Changing an antibody Fv against a DUF861 domain-containing protein

The target is a DUF861 domain-containing protein from Gammaproteobacteria: MGMKYFEKTQSMDIESLNMDGINVFLQDVVSSNNKSAPITCGMFRMDLGNPLDYTYSYDECKIMLEGEMTITESGVTCTLKPGDVVYFDKGTSVTFESKSSGLAFYVGQRKEGVL

The starting Fv, with heavy and light chains each numbered sequentially: VH: QVQLVQSGAEVKKPGASVKLSCKASGYAGPAEPIHWVRQAPGQSLEWLGWIKLKVPDKQYSQKFQDRVTITRDTSARTSYMELSSLRSGDTAVYFCARYDYALYSDAFAYWGKGTLVTVSS VL: DIQMTQSPDSLAVSLGERATINCKSSQSLYLSFFDKHDLAWYQQKPGQPPKVLIYWASTRASGVPDRFSASGSGTDFTLTISSLQAADVAVYYCHQDYSTQPTFGQGTKVEIK

All structures and changes in binding described here are computer predictions, not lab measurements.

Step 1 combines heavy V55A, light F34L and light Y98F, and predicted affinity falls sharply. In the starting design, which is our template, heavy V55 sits against target V29, light F34 lies on target P38 and K111, and light Y98 only grazes target K35 and S36. The variant has no reliable modelled pose. Shrinking two hydrophobic side chains could leave gaps, but no single change can be blamed. The template stays.

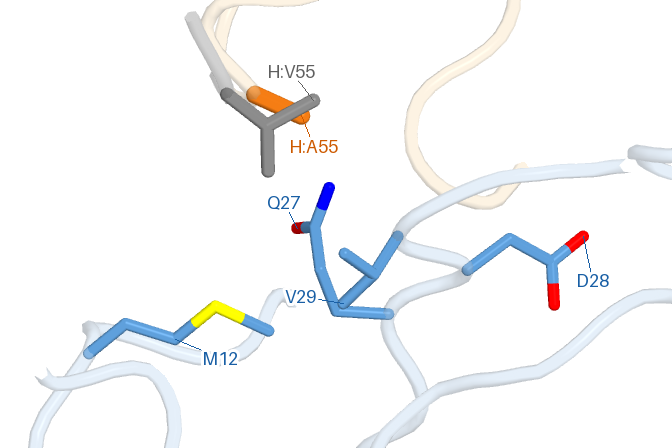
Heavy V55A near target M12, Q27, D28 and V29, with the old side chain gray, the new one orange and target residues blue. These views use one predicted model apiece and draw its polar contacts as dashes; only those that persist from model to model count as bonds in the text.

Step 2 makes heavy S105G, light F34M and light D97S, which together are predicted to be harmless. Heavy position 105 gives up a faint touch on target K111, and light M34 barely reaches that lysine and loses P38. The salt bridges from light D97 and heavy D106 to target K35 both disappear. Light Y98 picks up packing and a backbone hydrogen bond with K35, and heavy V55 reaches target F6, which may compensate. With no net gain, the changes are dropped.

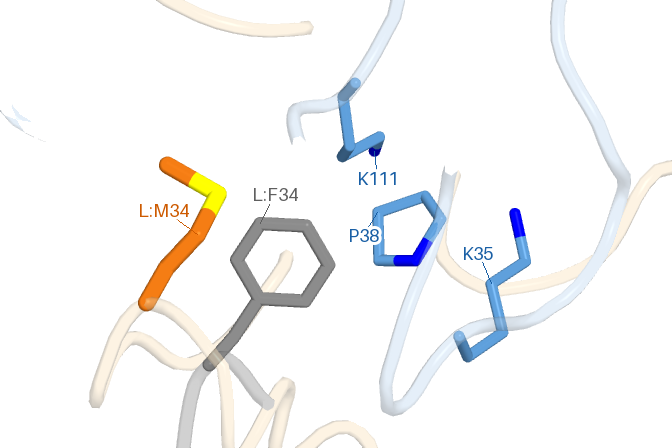
Light F34M beside target K35, P38 and K111.

Step 3 is light Y30F, and predicted affinity holds level. This CDR-L1 tyrosine just brushes target S36, while phenylalanine makes no lasting contact. The hydroxyl seems to contribute little, and the template is unchanged.

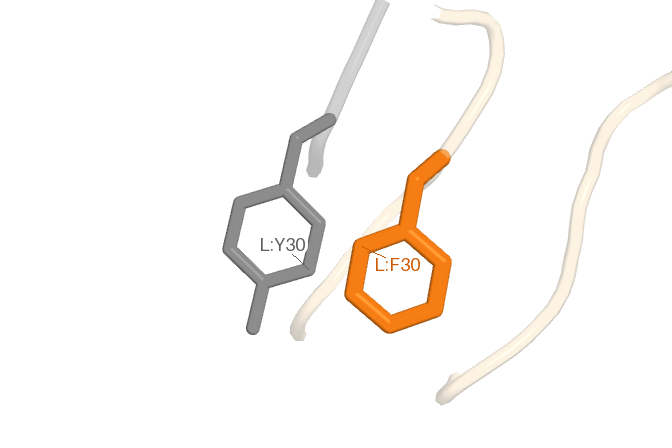
Light Y30F, with no target residue close enough to draw.

With heavy W50E, D57W and Y104V in step 4, the Fv is expected to be a much weaker binder. In the template, heavy W50 hardly meets target K4, heavy D57 pairs with that lysine's charge and packs on F6, and heavy Y104 rests on target K111 and V114. No dependable pose emerges for the variant. Losing a salt bridge could matter, as could putting a charge in place of a tryptophan that may support the loops. All three are discarded.

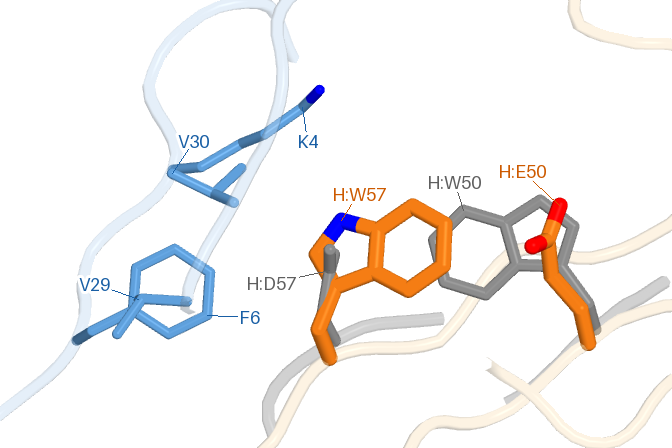
Heavy D57W and W50E with target K4, F6, V29 and V30.

Step 5 tries heavy Y104K, and the modelled interaction stays about as strong. The lysine leaves target K111 and V114 for L115. Around it, heavy Y27, heavy V55 and light F34 gain packing, while heavy Y101 and light F33 lose some. This CDR-H3 position apparently does not need an aromatic ring, though the template keeps tyrosine.

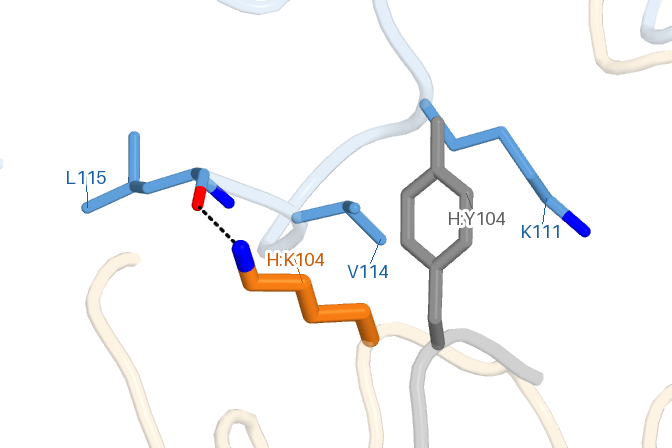
Heavy Y104K next to target K111, V114 and L115.

Step 6, heavy K52Y, is predicted to be very harmful. This CDR-H2 lysine donates a hydrogen bond to the backbone of target V29, on a strand, and forms a salt bridge with target E112. With tyrosine there is no trustworthy pose. A stiff, neutral ring probably cannot stand in for a flexible chain with a positive tip, and since this change is made alone, the loss belongs to it. Lysine stays.

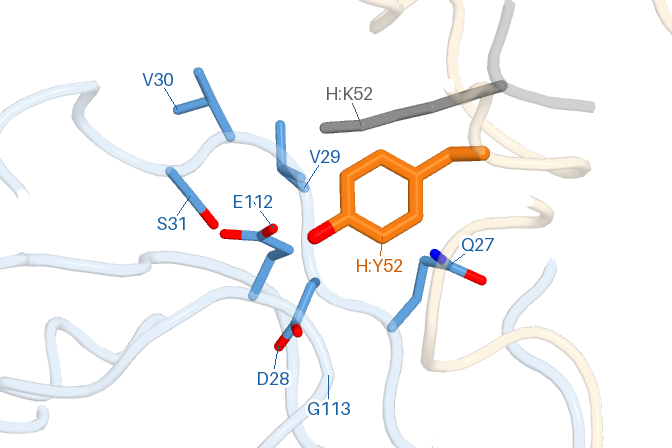
Heavy K52Y among target Q27 through S31, E112 and G113.

In step 7, heavy Y27H, heavy D57Y and light F33M go in together, and the modelled interaction gets weaker. Heavy H27 packs on target L17 and N18, where tyrosine only skimmed E15 and L17. Heavy Y57 keeps target K4 and F6 and adds V30, but cannot form the salt bridge with K4. Light M33 holds target Q109 and trades P38 for A37. The added packing may not repay the lost charge pair or the ring on proline, so the set is rejected.

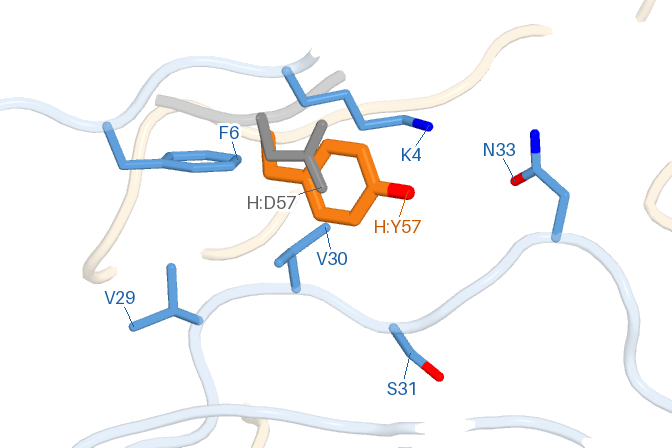
Heavy D57Y with target K4, F6, V29, V30, S31 and N33.

Step 8 is heavy P30I, which leaves predicted affinity about where it was. The CDR-H1 proline sits on target L26 and G113 and makes a backbone hydrogen bond to Q27. Isoleucine extends the packing to target L17, D28 and L115, but that hydrogen bond goes, as does the contact of heavy Y101 with G113. The gains and losses seem to cancel, and proline remains.

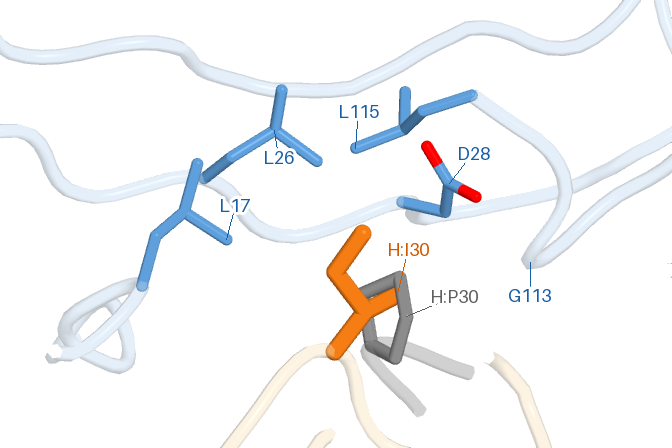
Heavy P30I against target L17, L26, D28, G113 and L115.

Step 9 makes heavy K54R, and predicted affinity rises. The CDR-H2 lysine hydrogen bonds to the backbone of target D13 and lies against Q27. Arginine keeps both contacts and adds a salt bridge with D13, a hydrogen bond to Q27 and packing on E15. Heavy P30 also settles onto target D28. Arginine's broad, charged head can donate hydrogen bonds in several directions, which likely suits this acidic loop and the neighboring strand. This design becomes the template.

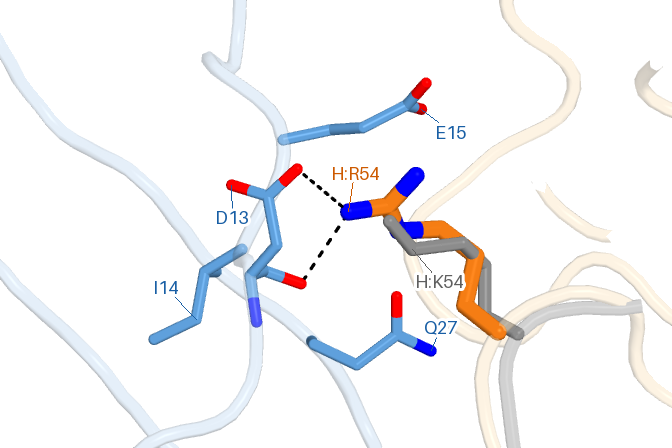
Heavy K54R with target D13, I14, E15 and Q27.

Step 10 adds heavy P33R, K58S and Y104E, and the modelled interaction gets much stronger. Heavy P33 had no lasting target contact, whereas arginine packs on target E112 and forms a salt bridge with it. Heavy position 58 stays off the target either way. Heavy E104 keeps target V114 but loses the tyrosine's packing on K111 and hydrogen bond to its backbone.

Elsewhere, heavy Y101 gains a hydrogen bond to target E112, heavy V55 reaches Q27, and a close approach of like charges between heavy E32 and target E15 disappears. The heavy R77 salt bridge with E15 and the heavy P30 contact with D28 are lost. The new charge pair at E112 is the most plausible source of the gain, but it is not isolated. All three changes enter the template.

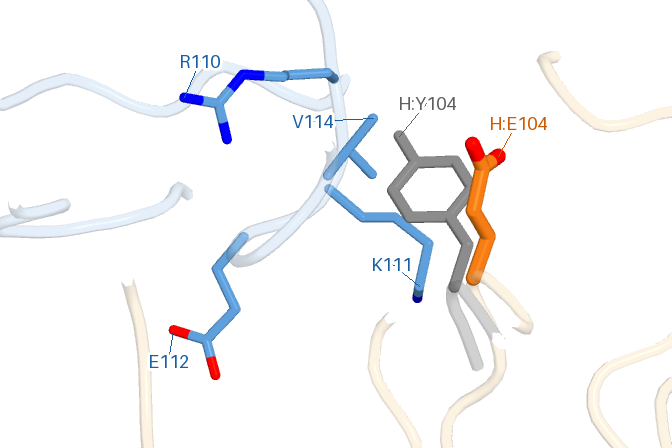
Heavy Y104E near target R110, K111, E112 and V114.

Step 11 tests light Y98F alone, and it is expected to neither help nor hurt. Either ring only grazes target K35, so the template keeps tyrosine. Although the background has changed since step 1, this suggests the trouble there lay with heavy V55A, light F34L or the combination.

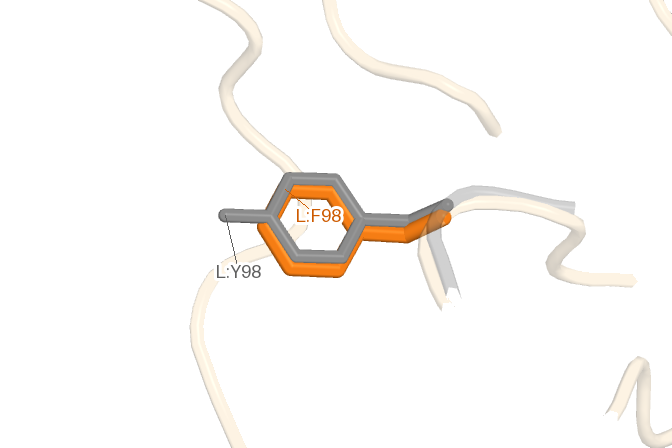
Light Y98F, with no target residue within drawing range.

Heavy R33Y, heavy D57S and light F34L make up step 12, and they are expected to hurt badly. Heavy Y33 still packs on target E112, but with a neutral hydrogen bond in place of the salt bridge, and heavy Y101 loses its hold on that glutamate. Heavy S57 lets go of target K4 and scarcely meets F6. Light L34 loses target P38 and only skims K111. Heavy E32 also comes close to target E15 again. Removing two charge pairs at once is a likely cause, and the template stands.

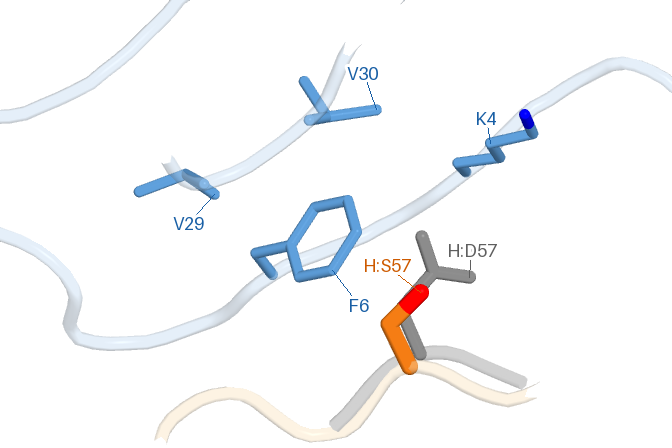
Heavy D57S with target K4, F6, V29 and V30.

After heavy R54L, light F34Y and light D38T in step 13, the design is expected to be a weaker binder. In the current template, heavy R54 forms its salt bridge with target E15 and hydrogen bonds to Q27 and the D13 backbone. Leucine retains only the packing on E15 and Q27, although heavy R77 pairs with E15 again. Light Y34 keeps target K111 but not P38, and light T38 loses the aspartate's salt bridge with target K35. The result fits a need for polar contacts at heavy 54, though the light changes may share the blame. None is kept.

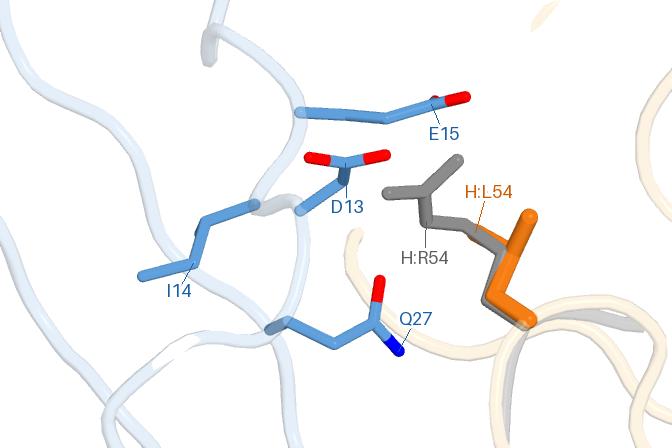
Heavy R54L beside target D13, I14, E15 and Q27.

Step 14 brings heavy R33H, heavy D106Q and light S32N, and predicted affinity drops a long way. Heavy H33 hydrogen bonds to target E112 without the salt bridge. Heavy Q106 merely packs on target K111, where aspartate paired with both K111 and K35, and light D38 loses K35 too. Light N32 gives up only a faint touch on target S36. Charge pairing is thus weakened at two sites, which probably explains the fall, and the template is retained.

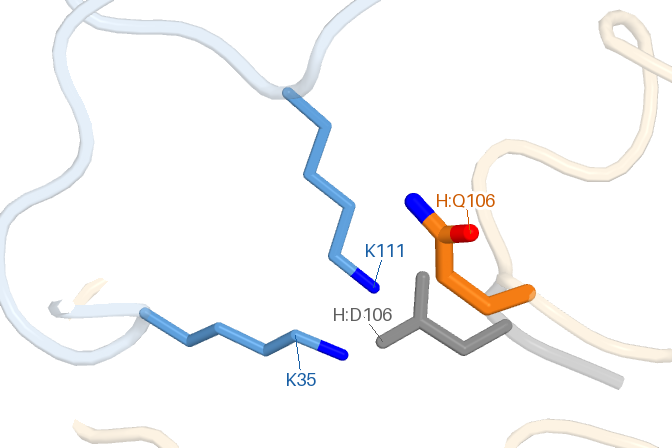
Heavy D106Q with target K35 and K111.

Step 15, heavy Y99Q, is predicted to be harmless. The CDR-H3 tyrosine has no steady target contact, and glutamine just reaches target E112. Heavy R33 loses its packing on E112, heavy Y101 its hydrogen bond there, and heavy R54 its bond to the target D13 backbone. Those contacts may be individually minor, since the salt bridges survive. The change is not adopted.

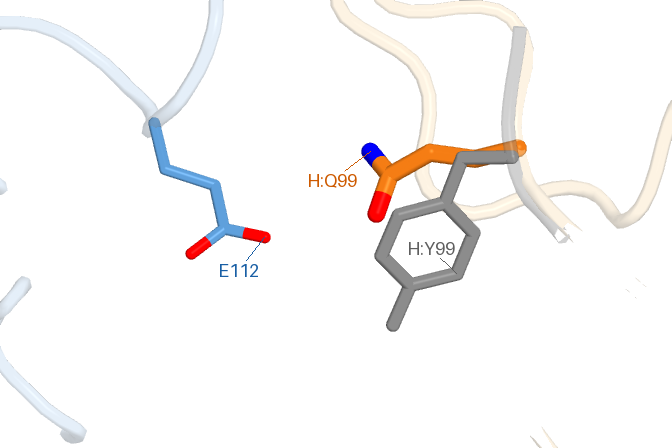
Heavy Y99Q near target E112.

Step 16 combines heavy P30I, S105A and A107V, with no real shift in predicted affinity. Heavy I30 keeps the proline's packing and backbone hydrogen bonds and adds packing on target D28. Heavy position 105 still barely meets target K111, and 107 stays off the target. Heavy E104 gains a backbone hydrogen bond with K111, while heavy V55, heavy Y101 and light L31 each lose a contact. As in step 8, more bulk at heavy 30 brings no evident benefit, and the template stays.

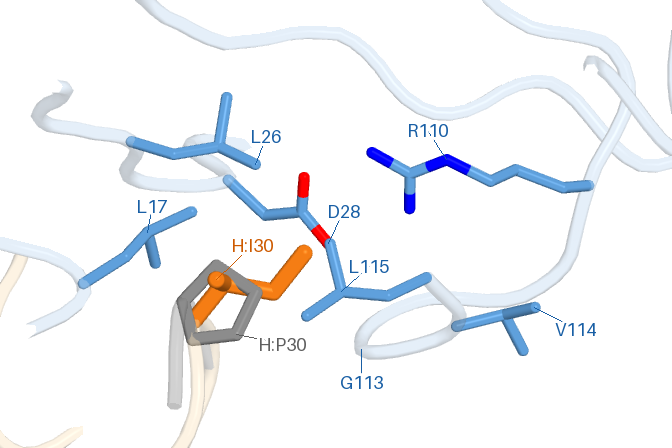
Heavy P30I with target L17, L26, D28, R110, G113, V114 and L115.

The best design is the template from step 10, carrying heavy P33R, K54R, K58S and Y104E, and it is expected to be a much stronger binder than the start: VH: QVQLVQSGAEVKKPGASVKLSCKASGYAGPAERIHWVRQAPGQSLEWLGWIKLRVPDSQYSQKFQDRVTITRDTSARTSYMELSSLRSGDTAVYFCARYDYALESDAFAYWGKGTLVTVSS VL: DIQMTQSPDSLAVSLGERATINCKSSQSLYLSFFDKHDLAWYQQKPGQPPKVLIYWASTRASGVPDRFSASGSGTDFTLTISSLQAADVAVYYCHQDYSTQPTFGQGTKVEIK

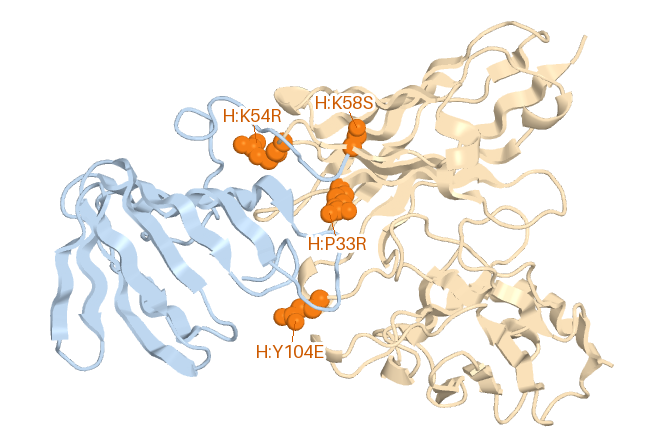
The whole final complex, with the target pale blue, the binder pale orange and side chains that differ from the start as orange spheres.

For this target, the predictions favor matching charges around a patch of close packing. The best evidence, from single changes, supports lysine at heavy 52, bonded to the target V29 backbone, and arginine at heavy 54, facing target D13, E15 and Q27. Grouped changes also point to arginine at heavy 33 for target E112, aspartate at heavy 57 for K4, and aspartate at heavy 106 for K35 and K111. Light D38 and D97 also meet K35, though D97 appears replaceable.

For packing, the favored design has proline at heavy 30 on target L26, where isoleucine does as well, heavy V55 on V29, and light F33 and F34 on P38. Heavy 99, 104 and 105 and light 30 and 98 tolerate some substitution. The predictions argue against tyrosine at heavy 52, against neutral replacements at heavy 33, 54, 57 and 106, and, more tentatively, against shrinking heavy V55 or putting leucine at light 34.